Side-chain edits in a minibinder against a NIPSNAP domain-containing protein

The target was a NIPSNAP domain-containing protein from a Rhodobiaceae bacterium.

Target sequence: MVKYLLGFITIAFFGISNLNAAPLHSYYCFSTTQPQEVVASMDSWLTSEAAKGLPTVRLWSMALNGELPETHCVVFENTDEDGFESMLQIFSSTEGQEFLSNFGEITVDGLEGAGTPIVSYGDSDFSKNNALMLFNVSVRNPKAYVRLWSELMQSSNIAGSATLFADTFTGVDRRTHYIAIAGPSLAAVRTSVSEILESPEGREFLKKTVKVRKLISVNLMYHIKSWN

Starting binder sequence: NKEKIKRIINKHKLKLLKLFRKNFKLLDKAHEEYEEKFDEIEEAGSPNADELEREAYEKYLKELDKLRKEYRRELKRLRKEFKEEMKEAKKE

A model of the two together, with the target as the first chain:
Amino acid sequence: MVKYLLGFITIAFFGISNLNAAPLHSYYCFSTTQPQEVVASMDSWLTSEAAKGLPTVRLWSMALNGELPETHCVVFENTDEDGFESMLQIFSSTEGQEFLSNFGEITVDGLEGAGTPIVSYGDSDFSKNNALMLFNVSVRNPKAYVRLWSELMQSSNIAGSATLFADTFTGVDRRTHYIAIAGPSLAAVRTSVSEILESPEGREFLKKTVKVRKLISVNLMYHIKSWN
Amino acid sequence: NKEKIKRIINKHKLKLLKLFRKNFKLLDKAHEEYEEKFDEIEEAGSPNADELEREAYEKYLKELDKLRKEYRRELKRLRKEFKEEMKEAKKE
Repeated sequence: MVKYLLGFITIAFFGISNLNAAPLHSYYCFSTTQPQEVVASMDSWLTSEAAKGLPTVRLWSMALNGELPETHCVVFENTDEDGFESMLQIFSSTEGQEFLSNFGEITVDGLEGAGTPIVSYGDSDFSKNNALMLFNVSVRNPKAYVRLWSELMQSSNIAGSATLFADTFTGVDRRTHYIAIAGPSLAAVRTSVSEILESPEGREFLKKTVKVRKLISVNLMYHIKSWN
Repeated sequence: NKEKIKRIINKHKLKLLKLFRKNFKLLDKAHEEYEEKFDEIEEAGSPNADELEREAYEKYLKELDKLRKEYRRELKRLRKEFKEEMKEAKKE
């Protein structure tokens, strides 16, 4: 845990000019009225021989998204820029292009971008921890925020997992960072978040971060499927 | 013709990669400039540091918004070009 925390922090802070070496979670959000057809299309493509070599791919539904039109997001968990380029080559295949053509007939493009995980806690097995609260934040002082958020998580009982991302390129207005907190149910996540923020440490965190960041919005997402 | 379609696909892939790399570099530069400005204000220890930090932050967010809009516009243009080229190649 500490080993990965120190590695993430070092890469994130030092690696602004070296983002090529850091994990890059590219995301593509869209709306669809045919969610079962989306899953079937992705399953057929991502389990094919032509798709071998893609990073971990995860499909999420967006349950509570305010006025945003997107109903789903796909996340490609690339380990670096070379992985991203490899992904583009795989999608250039005949099979990949056929997938993209069919996918485009049942979806409407939405948000797309990329984020880098800075620090993570807990268990990211999303087959178990399938409910996720996404906290969209605008951070004025990233170094202070990463420190304060990390201290809070280290002193907290997390329902499943918690990850802080630096959002490197986004369509989400004013967002610079986001936090993904996952657990086995919506109730478990909401209870965990409420208990953390109402604790003495949580109240101190909220007080210390008043000038450090601004919460933009919170989304509720559910894991549908992952492919490795 | 299958060779023409393959060339269109490869051309589109290269254009997307170039666009992504360009926007990634611009975003990285904007972030570095903001961090440098933030550190300058903190080192100076000015009594109006909070106001100066707020101003630098709003300028940074405006730059990010500009970069987002340019990327989305260019991406939309490239996708439209690709669809048109593929449609024409399939008619031949």

All structures and binding outcomes described here were computed, and none was measured in an experiment.

The first candidate changed Leu61 to Gln in the binder's second helix, and computed binding went down sharply. Leucine had rested against the target's Arg174, whereas the glutamine version could not be placed reliably on the target. Arginine has a hydrocarbon stem beneath its charged tip, and a polar amide may have been a poor partner for that surface. Leu61 was kept.

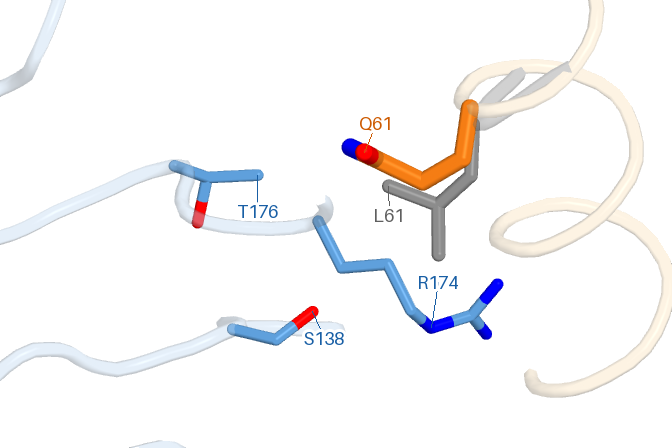
Leu61 to Gln, overlaid on the earlier design's pose, with the old side chain in gray, the new one in orange and target residues Ser138, Arg174 and Thr176 in blue. Throughout, dashed lines are the polar contacts of just the one model drawn; the description keeps to bonds found in a majority of the models.

Editing Asn23 to Leu, in the binder's first helix, produced a large predicted loss. Asparagine had lain against the target's Phe169, and with leucine there was no dependable model of the complex. A hydrophobic side chain might seem a natural match for an aromatic ring, so the contacts did not explain this result. The starting design remained the best design so far.

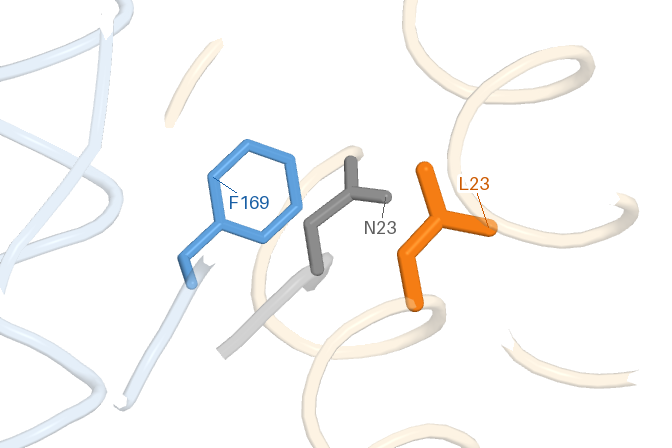
Asn23 to Leu, shown with the target's Phe169.

With Lys13 changed to Leu in the first helix, the binder was predicted to bind better. Lysine had only grazed the target's Gln89 and Ser92, while leucine settled against both and also reached Leu88 on the same target helix. A compact nonpolar side chain probably fitted this patch more snugly than a flexible, charged one. Although the binder's Phe24 lost contact with target Leu19, the edit was carried forward.

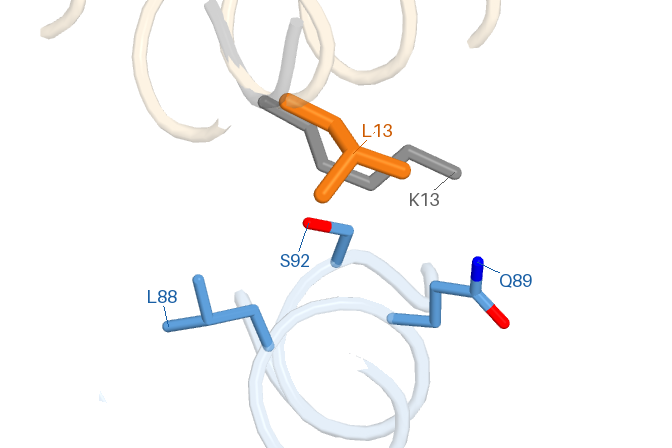
Lys13 to Leu, with target residues Leu88, Gln89 and Ser92.

The next candidate added Phe20 to Tyr in the first helix, and computed binding went up. Phenylalanine had contacted the target's Phe84 and Phe169, whereas tyrosine lay against Phe84 and Leu88. The added hydroxyl made no evident hydrogen bond to the target, so the gain may have come from a different seating of the ring. The best design so far now carried Leu13 and Tyr20.

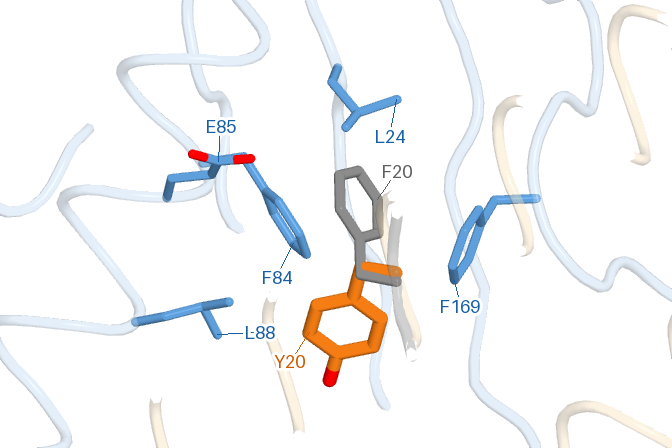
Phe20 to Tyr, with target residues Leu24, Phe84, Glu85, Leu88 and Phe169.

Leu64 to Tyr, in the second helix, ranked far worse than the best design so far. Leucine had made no persistent contact with the target, yet its replacement left the binder without a convincing bound position. One possible reason was that the larger, rigid ring needed more room than the interface offered. The edit was dropped.

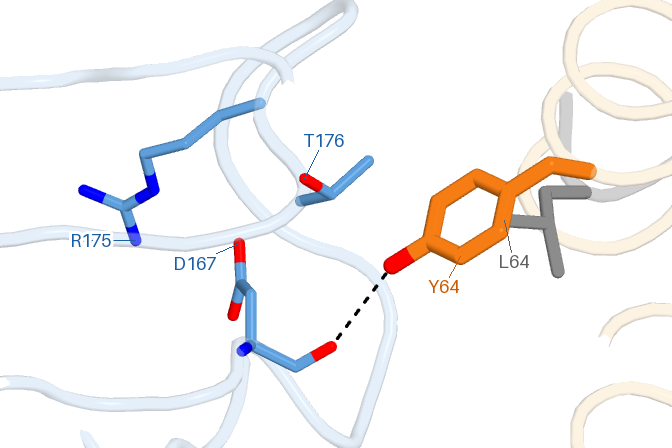
Leu64 to Tyr, with target residues Asp167, Arg175 and Thr176.

Changing Phe24 to Tyr in the first helix left computed binding about the same. Phenylalanine had nestled among the target's Leu24, Glu81 and Phe169. Tyrosine traded Leu24 for target Thr168 and formed a hydrogen bond to Glu81, while the binder's Arg68 gained contact with target Gly171. A hydroxyl gives up bonds to water when it enters an interface, which may have offset the new bond. Phe24 stayed.

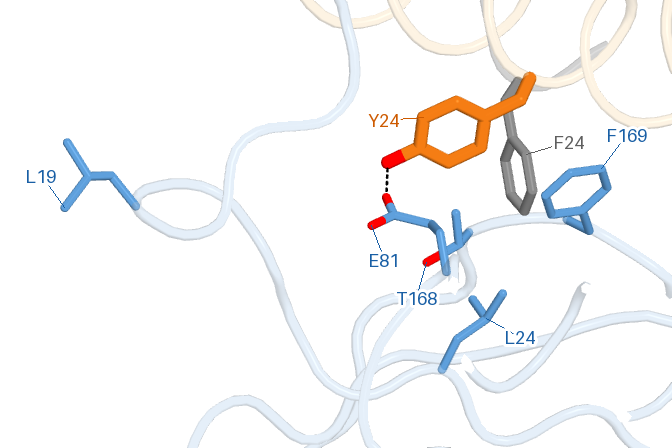
Phe24 to Tyr, with target residues Leu19, Leu24, Glu81, Thr168 and Phe169.

For Arg21 to Glu, in the first helix, the predicted effect was strongly negative. Arginine had formed a salt bridge with the target's Glu85, but glutamate merely brushed the target's Ile9, and the binder shifted. Some contacts appeared, including a salt bridge from binder Arg79 to target Asp109, while binder Leu13 left target Gln89 and binder Phe24 left target Leu24 and Glu81. Turning an attraction into a repulsion plausibly drove the rearrangement, and Arg21 was retained.

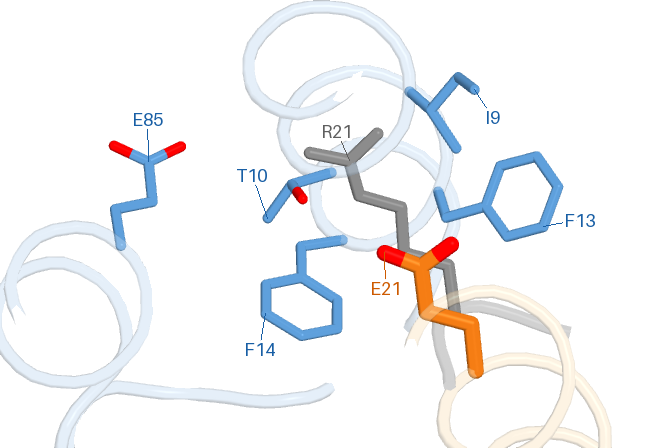
Arg21 to Glu, with target residues Ile9, Thr10, Phe13, Phe14 and Glu85.

Another candidate changed Asn23 to Lys in the first helix and gave a predicted gain. Like asparagine, lysine leaned on the target's Phe169. Elsewhere, binder Tyr71 gained a hydrogen bond to target Glu112, and binder Arg68 moved from target Thr170 to Gly171. Given the loss with leucine, this position may have needed a polar end, which lysine supplied along with a long stem able to lie against the ring. Lys23 joined Leu13 and Tyr20 in the best design so far.

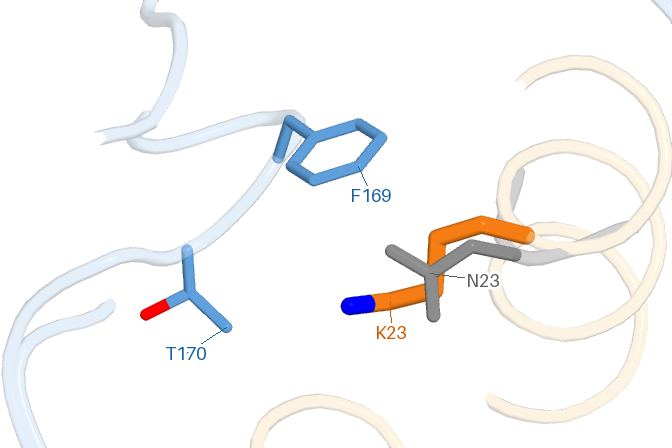
Asn23 to Lys, with target residues Phe169 and Thr170.

Leu14 to Gln, in the first helix, ranked about level with the best design so far. Neither side chain engaged the target consistently. Neighboring residues in a helix point in different directions, which probably explained why this edit mattered so much less than the one at position 13. It was not carried forward.

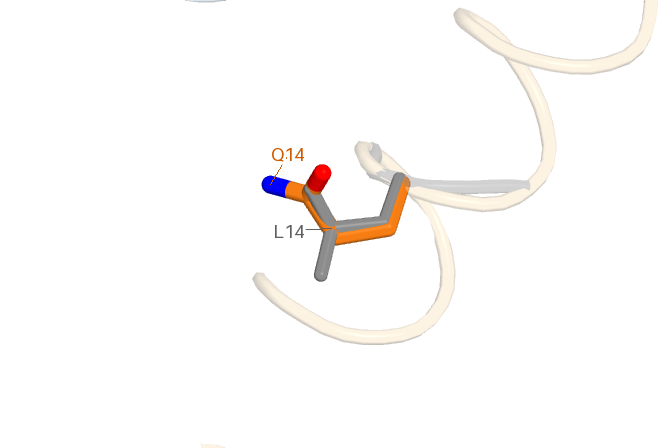
Leu14 to Gln, with no target residue near enough to be drawn.

When Leu64 was changed to Phe in the second helix, the binder was predicted to bind much worse. Leucine had skimmed the target's Thr170 and Thr176, and phenylalanine made only faint contact with Asp167, Thr168 and Arg175 as the binder moved. Binder Tyr20 lost target Leu88, binder Tyr71 lost its hydrogen bond to target Glu112, and binder Arg68 slid from target Gly171 back to Thr170. Both aromatic replacements had now fared badly, suggesting that ring bulk was the problem. Leu64 remained.

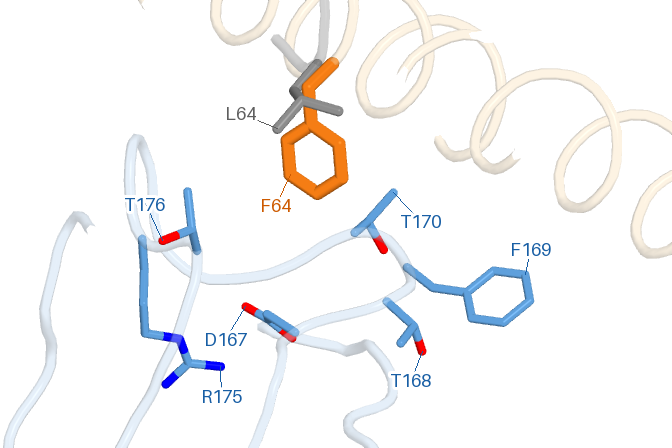
Leu64 to Phe, with target residues Asp167, Thr168, Phe169, Thr170, Arg175 and Thr176.

The edit of Glu58 to Ile in the second helix sent computed binding steeply down. Glutamate had made a salt bridge with the target's Arg174, and no trustworthy bound arrangement emerged with isoleucine, which cannot pair with a charge. Together with the result at binder position 61, this suggested that Arg174 was an anchor needing both an acidic partner and nonpolar cover. Glu58 was kept.

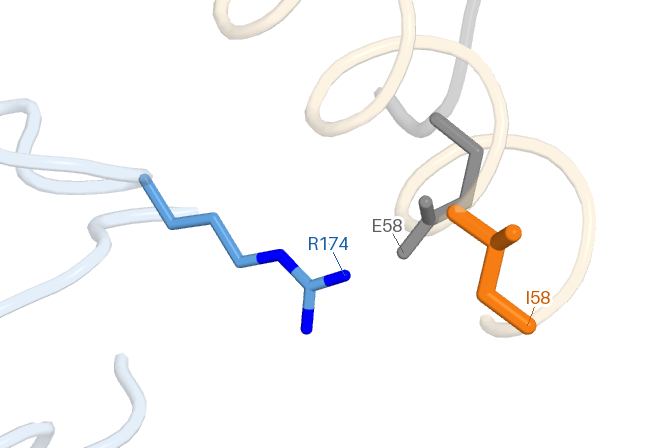
Glu58 to Ile, shown with the target's Arg174.

For Glu36 to Ala, in the first helix, the predicted effect was neutral. Neither residue had a lasting contact with the target, and alanine sits comfortably in helices, so trimming the side chain probably disturbed little. The best design so far was unchanged.

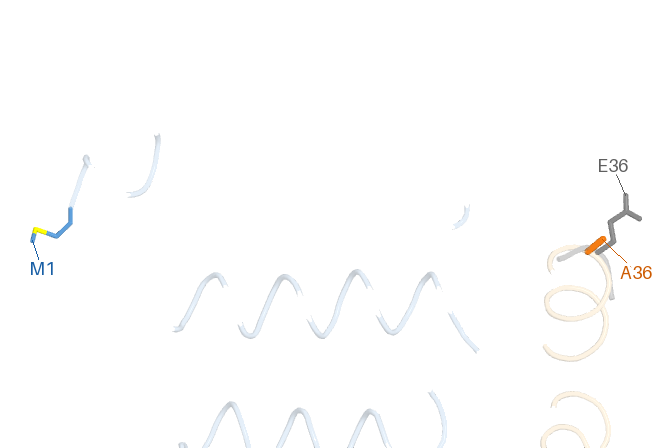
Glu36 to Ala, shown with the target's Met1.

The candidate carrying Tyr34 to Phe, in the first helix, ranked worse. Tyrosine had formed a hydrogen bond to the backbone of the target's Arg140, a loop residue that phenylalanine scarcely reached. Because these side chains differ only by a hydroxyl, the missing bond was the likeliest cause of the predicted loss. Tyr34 was retained.

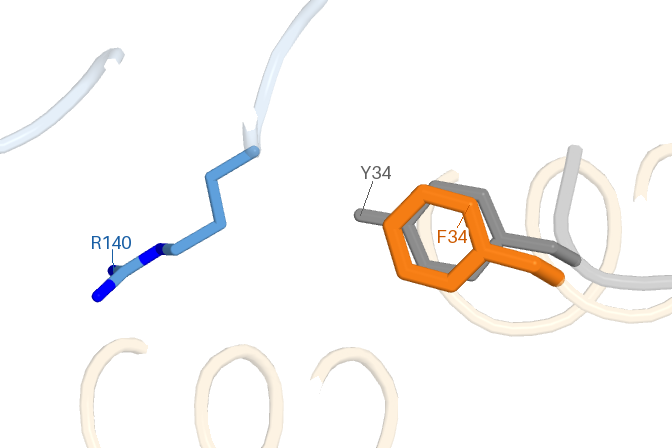
Tyr34 to Phe, shown with the target's Arg140.

Shortening Glu53 to Asp in the second helix made no appreciable difference to computed binding. Both acids had only glancing contact with the target's Arg140. Glu53 had formed a salt bridge with it in the starting design but no longer did in the best design so far, so there was probably little to lose. The edit was set aside.

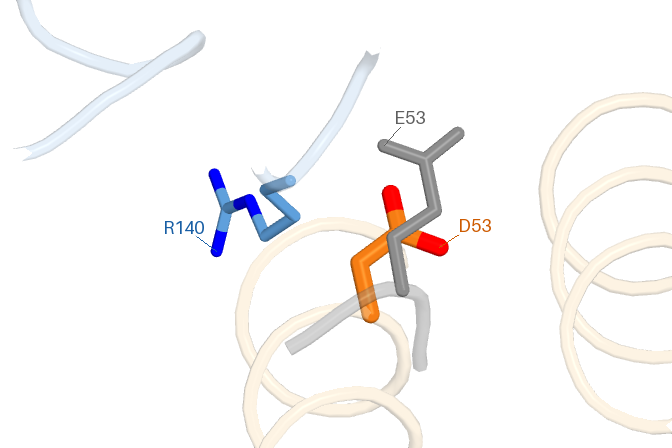
Glu53 to Asp, shown with the target's Arg140.

Tyr57 to Lys, in the second helix, brought a large predicted loss. Tyrosine had hydrogen-bonded to the target's Ser138 and the backbone of Val139 while lying against Val139 and Arg140. Lysine bonded to the side chain and backbone of Ser138 and still touched Arg140, but it lost Val139, and binder Arg68 stopped resting against target Asp173. Hydrogen bonds alone apparently could not replace the broad ring, and a positive charge near Arg140 may have added a penalty. Tyr57 stayed.

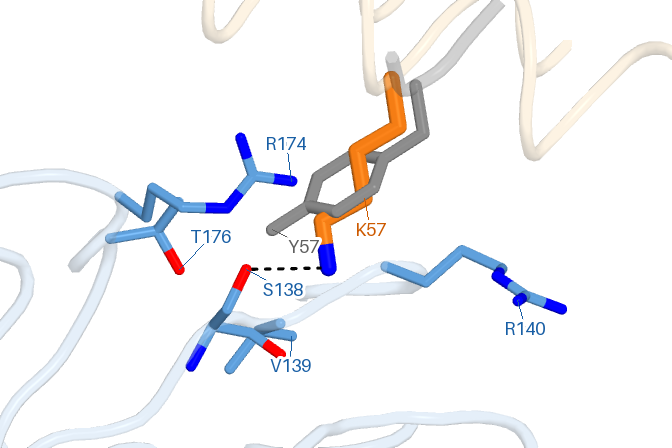
Tyr57 to Lys, with target residues Ser138, Val139, Arg140, Arg174 and Thr176.

With Glu32 changed to Ile in the first helix, the binder was predicted to bind about as well as before. Neither side chain held a stable contact with the target, so the added hydrophobic surface presumably had nothing to settle against. The edit was not adopted.

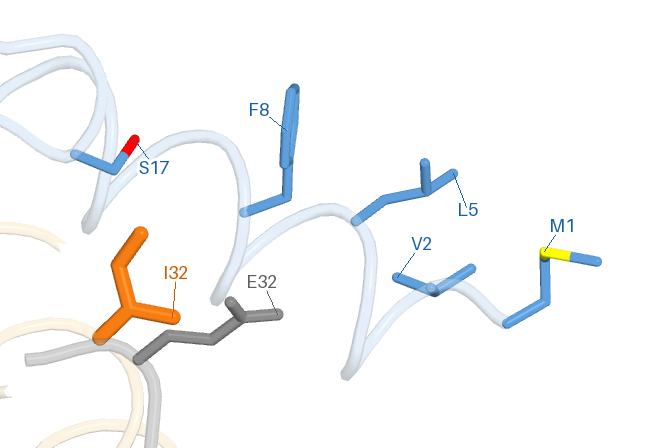
Glu32 to Ile, with target residues Met1, Val2, Leu5, Phe8 and Ser17.

The best design overall combined Lys13 to Leu, Phe20 to Tyr and Asn23 to Lys, all in the first helix. It ranked far better than the starting design, and its interface was predicted with confidence.

Final binder sequence: NKEKIKRIINKHLLKLLKLYRKKFKLLDKAHEEYEEKFDEIEEAGSPNADELEREAYEKYLKELDKLRKEYRRELKRLRKEFKEEMKEAKKE

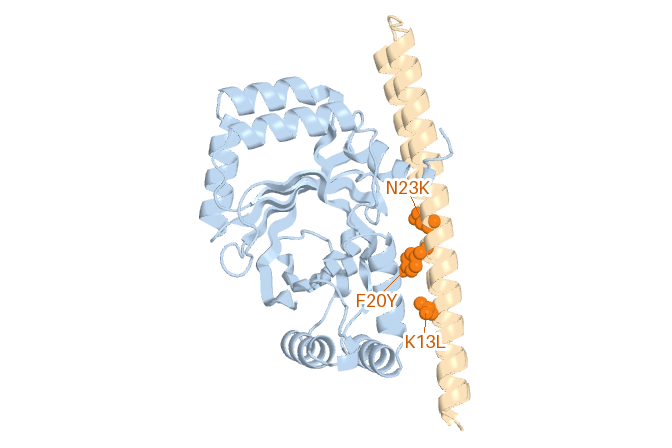
The whole final complex, with the target in pale blue, the binder in pale orange and the side chains that differ from the start as orange spheres.

Along the binder's first helix, the predictions favored close packing against the target helix bearing Phe84, Leu88 and Ser92, with leucine at position 13 and tyrosine at 20, supported by a positive Arg21 opposite target Glu85. Around the target's Phe169, they favored lysine at binder position 23 and accepted either phenylalanine or tyrosine at 24. Binder Leu27 and Tyr71 also contacted that ring, although no edit tested them.

At the target segment from Ser138 to Arg140, the predictions favored tyrosines at binder positions 34 and 57, each able to hydrogen-bond to the backbone. The target's Arg174 was best served by an acidic residue at binder position 58 and a nonpolar one at 61. The edits tried at binder positions 14, 32, 36 and 53 mattered little. The changes to avoid, on these predictions, were a charge reversal at 21, leucine at 23, removal of the hydroxyl at 34, lysine in place of the ring at 57, a hydrophobic replacement for the acid at 58, a polar amide at 61 and an aromatic ring at 64.